Biochemist: The target is UPF0235 protein A3K68_02990 from Euryarchaeota, and the binder is a nanobody.

Target sequence: MAGPIVREVEGHLVLEVVVAPGAARTEVRGEDPWRRALRIRVAAPARAGEANAELVRFLAERLRVPPSSVRIVSGARSNRKRVVLLDVPRDAVERALGTWRT

Starting nanobody: EVQLVESGGGLVQPGGSLRLSCAASGFTISDYVMAWFRQAPGKEREFVAESDDEGYADYGASVVGRFTMSRDDSKNTVYLQMNSLRAEDTAVYYCAALPIGASLSSPIYWGQGTLVTVSS

With each chain numbered sequentially, how do they fit together?

Structural biologist: Every structure and outcome here is computed, with no measurement behind it. The target's Trp34 sits on a loop, surrounded by the binder's Val33, Ala35, Phe37, Phe47, Leu98 and Ile108. The acidic CDR2 forms salt bridges with target Arg29, Arg35, Arg39 and Arg41, while CDR3 hydrogen-bonds along the strand carrying Arg29 and Glu31.

Biochemist: The first candidate swaps binder Asp53 to Gln and Ile100 to Gln. Is the effect on affinity positive, negative or null?

Structural biologist: Negative, by prediction. Asp53 in CDR2 pairs with target Arg29 and Arg41, and Ile100 in CDR3 grazes Arg29. The candidate finds no reliable pose. Lost charge pairing may be responsible, but the swaps cannot be separated.

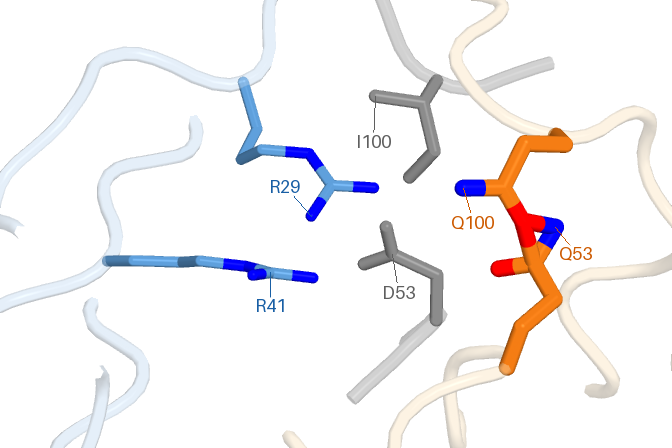
Asp53 to Gln and Ile100 to Gln near target Arg29 and Arg41, with old side chains gray, new ones orange and target residues blue. In every panel, a dashed line is a polar contact in that particular model; the text counts only contacts that most of the models share.

Biochemist: Would Ala102 to Ile, in CDR3, bind less well than the baseline?

Structural biologist: Yes, far less well in the prediction. Ala102 makes a backbone hydrogen bond with target Glu31, and with Ile no dependable pose emerges. A branched side chain may crowd that close approach.

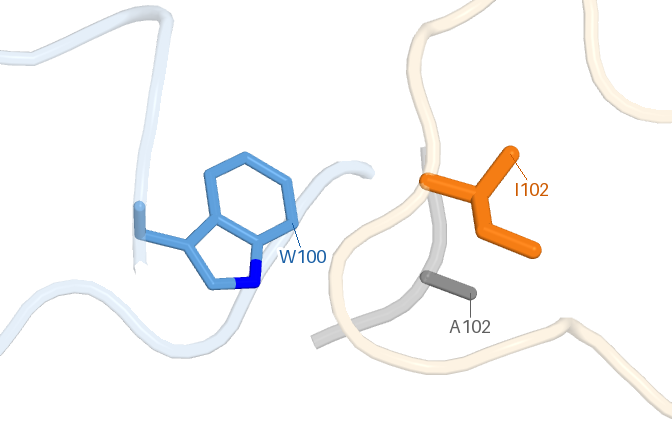
Ala102 to Ile, with target Trp100.

Biochemist: Would Asp52 to Glu, in CDR2, outcompete the baseline?

Structural biologist: Plausibly not; they are modelled as evenly matched. The longer acid adds target Arg29 and Arg39 to its pairing with Arg41, but binder Asp53 and Glu54 give up salt bridges, so the gains seem to cancel. Asp stays.

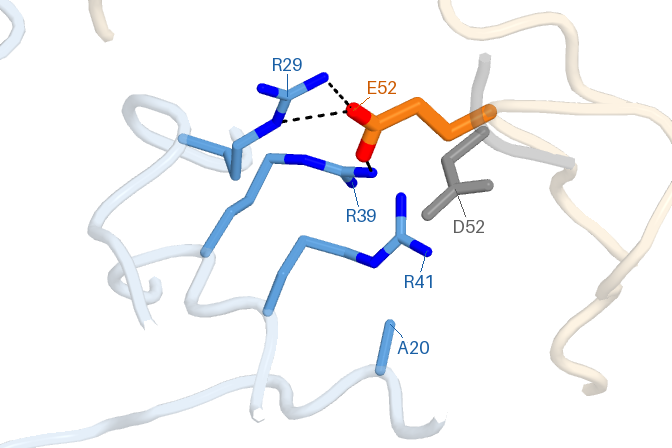
Asp52 to Glu, with target Ala20, Arg29, Arg39 and Arg41.

Biochemist: Is binder Ile100 to Val better, worse or the same?

Structural biologist: Predicted to be about the same, so Ile stays. Either residue only brushes target Arg29, which suggests little depends on the extra carbon. Binder Phe47 also slips off target Trp34 without evident cost.

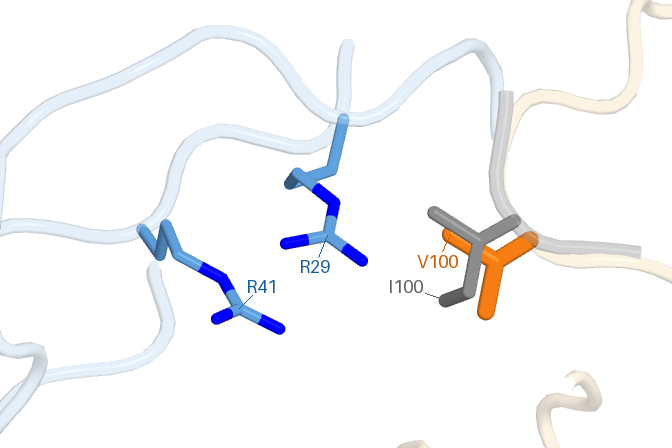
Ile100 to Val, with target Arg29 and Arg41.

Biochemist: Does Gly101 to Tyr, in CDR3, make the binder stick better?

Structural biologist: Yes, predicted binding improves, and this becomes the baseline. Glycine offers only a backbone hydrogen bond to target Arg29. Tyrosine hydrogen-bonds to that residue too, and lies against both it and target Trp100, probably giving the broad surface they suit. Binder Glu54 gains a salt bridge with Arg29, though it nears the like-charged target Glu27, and Phe47 leaves Trp34.

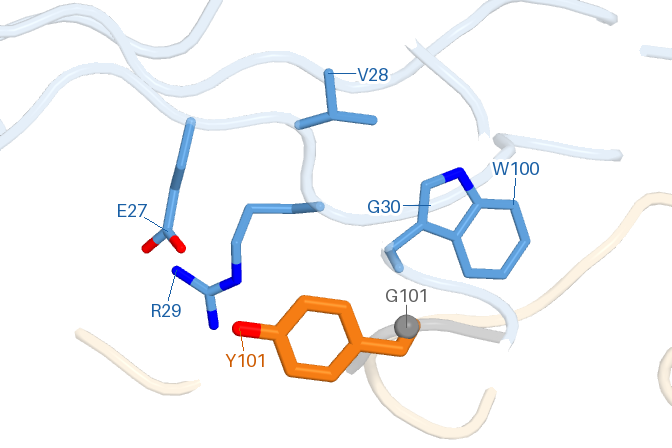
Gly101 to Tyr, with target Glu27, Val28, Arg29, Gly30 and Trp100.

Biochemist: Does Leu98 to Glu, in CDR3, bring stronger binding?

Structural biologist: No, modelled binding weakens sharply. Leucine rests on target Pro33 and Trp34, whereas the Glu candidate has no trustworthy pose. Burying a charge against those rings is probably costly.

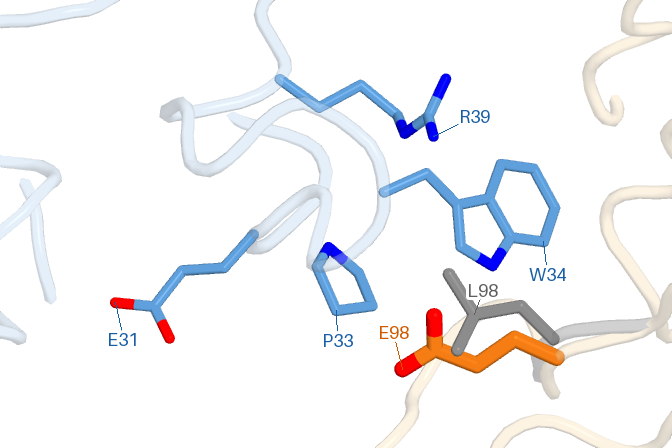
Leu98 to Glu, laid onto the earlier design's pose, with target Glu31, Pro33, Trp34 and Arg39.

Biochemist: How do Ser103 to Arg and Ile108 to Val, both in CDR3, affect affinity?

Structural biologist: Positively, as computed, and both are carried forward. Serine hardly reaches the target, while arginine forms a salt bridge with its Glu31, hydrogen-bonds to its Gly98 backbone and lies on its Trp100. Val108 keeps target Trp34 but lets go of Pro33, and binder Tyr101 extends to target Arg101 and Thr102. This pair alone cannot apportion the credit.

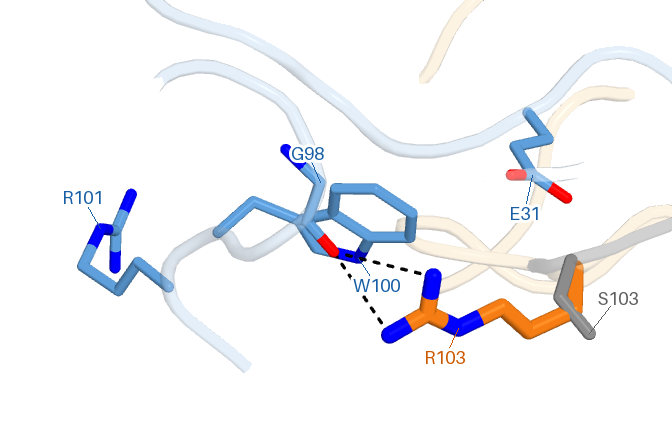
Ser103 to Arg, with target Glu31, Gly98, Trp100 and Arg101.

Biochemist: Would Tyr56 to Ser, in CDR2, bind less well than the baseline?

Structural biologist: Yes, less well by prediction. Tyrosine covers target Ala20, Pro21 and Asn79 and hydrogen-bonds to Asn79. Serine just skims Ala20, probably leaving that patch uncovered.

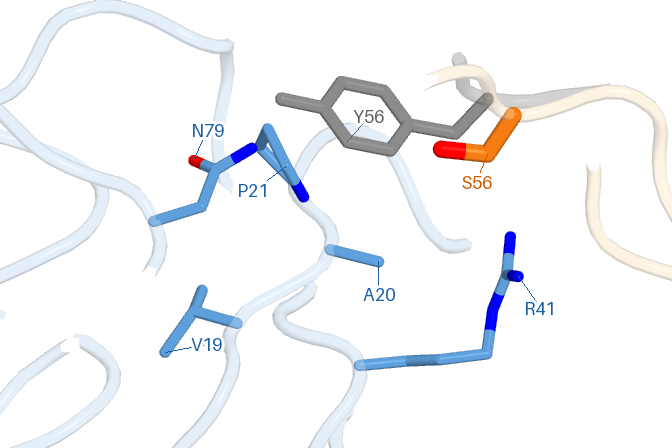
Tyr56 to Ser, with target Val19, Ala20, Pro21, Arg41 and Asn79.

Biochemist: Would Val33 to Tyr, in CDR1, outcompete the baseline?

Structural biologist: Probably not; predicted binding is level, so Val stays. Both contact target Trp34 and Arg39. Binder Glu50 now touches Trp34 as well, but the larger ring finds no new partner.

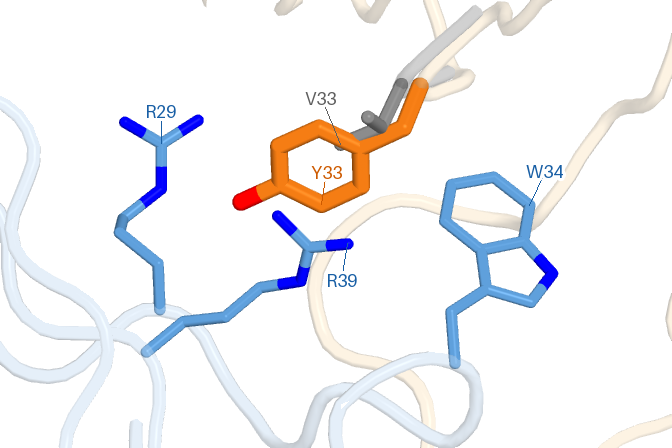
Val33 to Tyr, with target Arg29, Trp34 and Arg39.

Biochemist: Is binder Arg103 to His better, worse or the same?

Structural biologist: Worse, in the prediction. Histidine still meets target Trp100 but loses the Glu31 salt bridge and the Gly98 hydrogen bond. It is shorter and mostly neutral, which probably explains both losses.

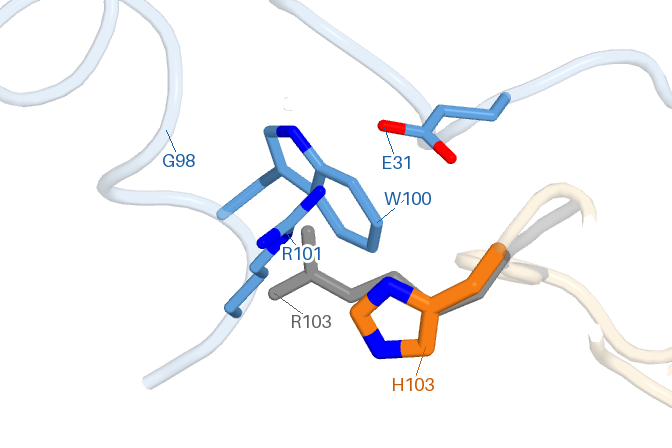
Arg103 to His, with target Glu31, Gly98, Trp100 and Arg101.

Biochemist: Do Glu50 to Arg in CDR2 and Ala96 to Phe in CDR3 help the binder stick?

Structural biologist: No, predicted binding is much worse, with no convincing pose. Glu50 pairs with target Arg35 and Arg39 despite the nearby Asp32, so reversing its charge could repel them. Phe could also crowd target Trp34, which Ala96 lightly touches. Either or both may be responsible.

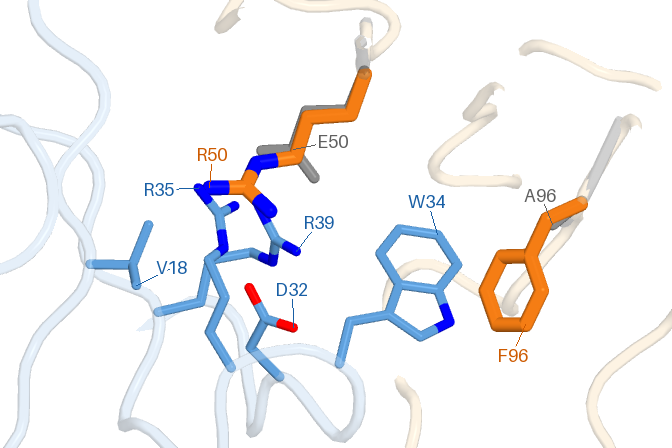
Glu50 to Arg and Ala96 to Phe, laid onto the earlier design's pose, with target Asp32, Trp34, Arg35 and Arg39.

Biochemist: Does binder Tyr56 to Leu give stronger binding?

Structural biologist: No, it is expected to match the baseline. Leucine gives up target Pro21 and Asn79, keeps Ala20, and reaches Gly22, Ala23 and Arg41. Binder Glu54 loses its Arg29 salt bridge. The new packing apparently compensates, but Tyr stays.

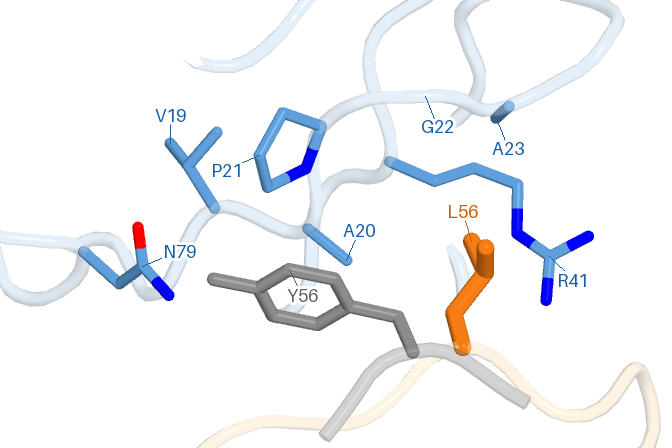
Tyr56 to Leu, with target Ala20, Pro21, Gly22, Ala23, Arg41 and Asn79.

Biochemist: And Tyr56 to Val: positive, negative or null?

Structural biologist: Null, as modelled, so Tyr remains. Valine trades tyrosine's contacts for target Ala23. Binder Asp58 loses its salt bridge with target Arg35, while Phe47 meets Arg35, and Ala96 and Trp110 meet Trp34. Alongside Ser and Leu, this suggests position 56 needs some nonpolar bulk, though not necessarily a ring.

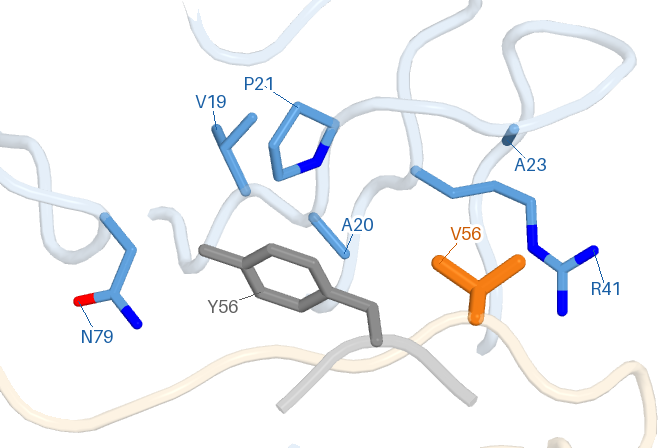
Tyr56 to Val, with target Ala20, Pro21, Ala23, Arg41 and Asn79.

Biochemist: Would Ala97 to Val, in CDR3, bind less well than the baseline?

Structural biologist: Yes, by a wide predicted margin. Alanine scarcely touches target Trp34, and valine has no consistent target contact. Binder Val33 loses Trp34 and Arg39, and Asp58 its packing on Asn79, although Phe47, Asp53 and Trp110 gain contacts. The harm may be indirect, through the shape of the loop's base.

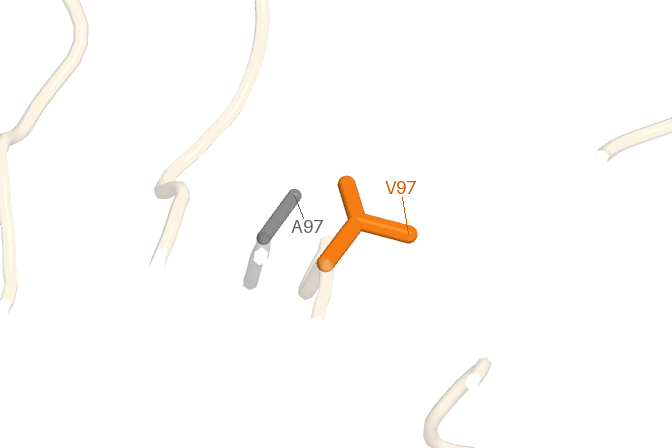
Ala97 to Val, with no target residue near enough to draw.

Biochemist: Would Leu104 to Asn, in CDR3, outcompete the baseline?

Structural biologist: No, it is predicted to lose heavily. The backbone hydrogen bond to target Glu31 survives, but leucine's packing against Ala2, Ile5, Glu31 and Pro33 disappears. A small amide seems a poor substitute on this largely nonpolar patch.

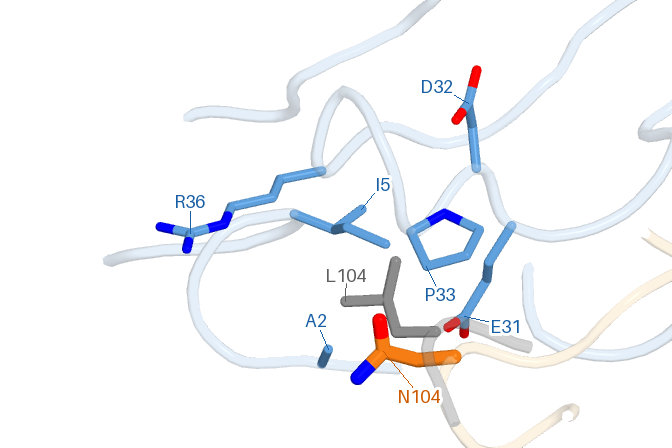
Leu104 to Asn, with target Ala2, Ile5, Glu31, Asp32, Pro33 and Arg36.

Biochemist: Is binder Arg103 to Lys better, worse or the same?

Structural biologist: Far worse, as computed. Lysine keeps the charge and the contact with target Trp100, yet loses the bonds to Glu31 and Gly98. Binder Tyr101 also loses its backbone hydrogen bond with target Arg29. Together with His, this suggests arginine's long reach and flat, branched tip matter beyond charge.

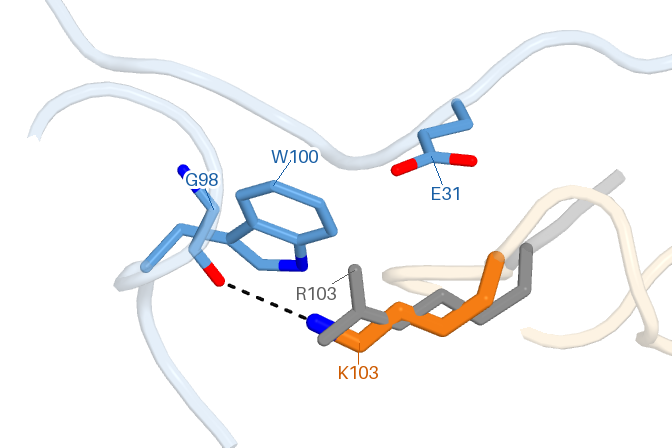
Arg103 to Lys, with target Glu31, Gly98 and Trp100.

Biochemist: Does binder Leu98 to His make it stick better?

Structural biologist: Yes, modelled binding improves, giving a new baseline. Histidine keeps leucine's contacts with target Pro33 and Trp34, and adds packing and a hydrogen bond with Arg39. Binder Ala96 also settles against Trp34. Unlike Glu, a neutral ring can plausibly offer a polar partner without burying a charge.

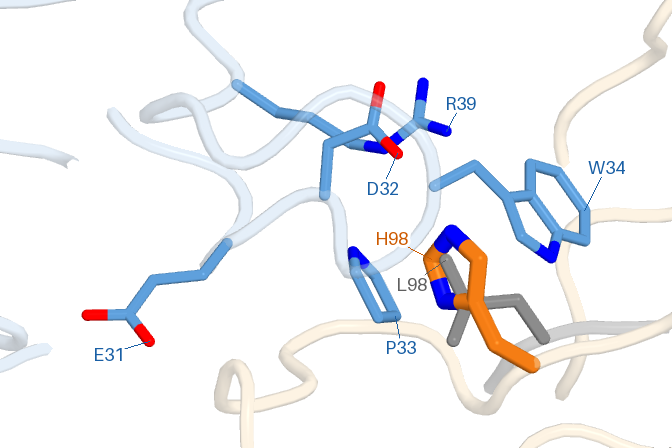
Leu98 to His, with target Glu31, Asp32, Pro33, Trp34 and Arg39.

Biochemist: Does Glu54 to Lys, in CDR2, bring stronger binding?

Structural biologist: No, predicted binding matches the baseline, so Glu stays. The salt bridges with target Arg29 and Arg41 go, as does binder Tyr56's hydrogen bond to Asn79. Lysine still lies against both arginines, and removing the repulsion from target Glu27 may offset the losses.

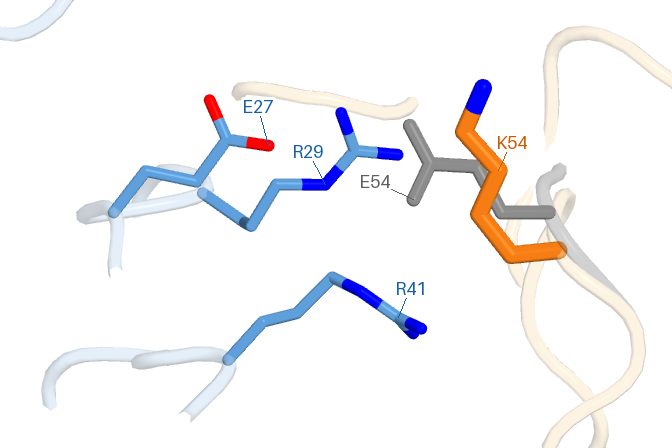
Glu54 to Lys, with target Glu27, Arg29 and Arg41.

Biochemist: What effect does binder Ala102 to Val have on affinity?

Structural biologist: A strongly negative one, by prediction. As with Ile, no reliable pose appears. Both branch right beside the backbone, which may disrupt the hydrogen bond alanine makes with target Glu31.

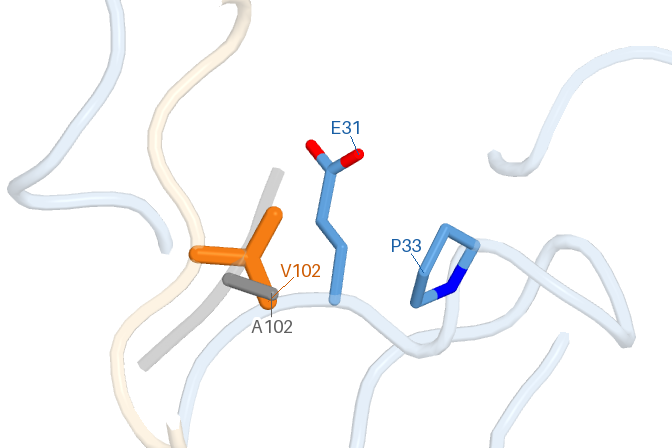
Ala102 to Val, with target Glu31 and Pro33.

Biochemist: Which design comes out best?

Structural biologist: The one carrying Leu98 to His, Gly101 to Tyr, Ser103 to Arg and Ile108 to Val. It is predicted to bind far better than the start, with a confidently modelled interface.

Final nanobody: EVQLVESGGGLVQPGGSLRLSCAASGFTISDYVMAWFRQAPGKEREFVAESDDEGYADYGASVVGRFTMSRDDSKNTVYLQMNSLRAEDTAVYYCAAHPIYARLSSPVYWGQGTLVTVSS

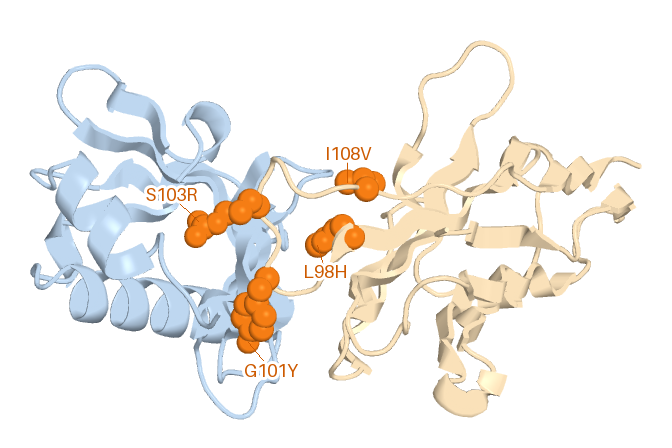
The whole final complex, with the target pale blue, the binder pale orange and the changed side chains as orange spheres.

Biochemist: So what does this target want from a binder?

Structural biologist: The predictions favor enclosing its Trp34 with binder Val33, Ala35, Phe37, Ala96, Val108 and Trp110, plus a His98 that also reaches target Arg39. In CDR3 they favor Tyr101 against target Arg29 and Trp100, a small Ala102 for backbone pairing, Arg103 linking target Glu31 and Gly98, and a nonpolar Leu104 by target Ile5. CDR2 presents acids to the target's arginines, though position 54 tolerates Lys, and position 56 prefers nonpolar bulk.

They disfavor branched residues at binder positions 97 and 102, Glu at 98, His or Lys at 103, and small polar residues at 56 and 104. Removing the acid at 50 or 53 looks risky, but each was changed only alongside another swap.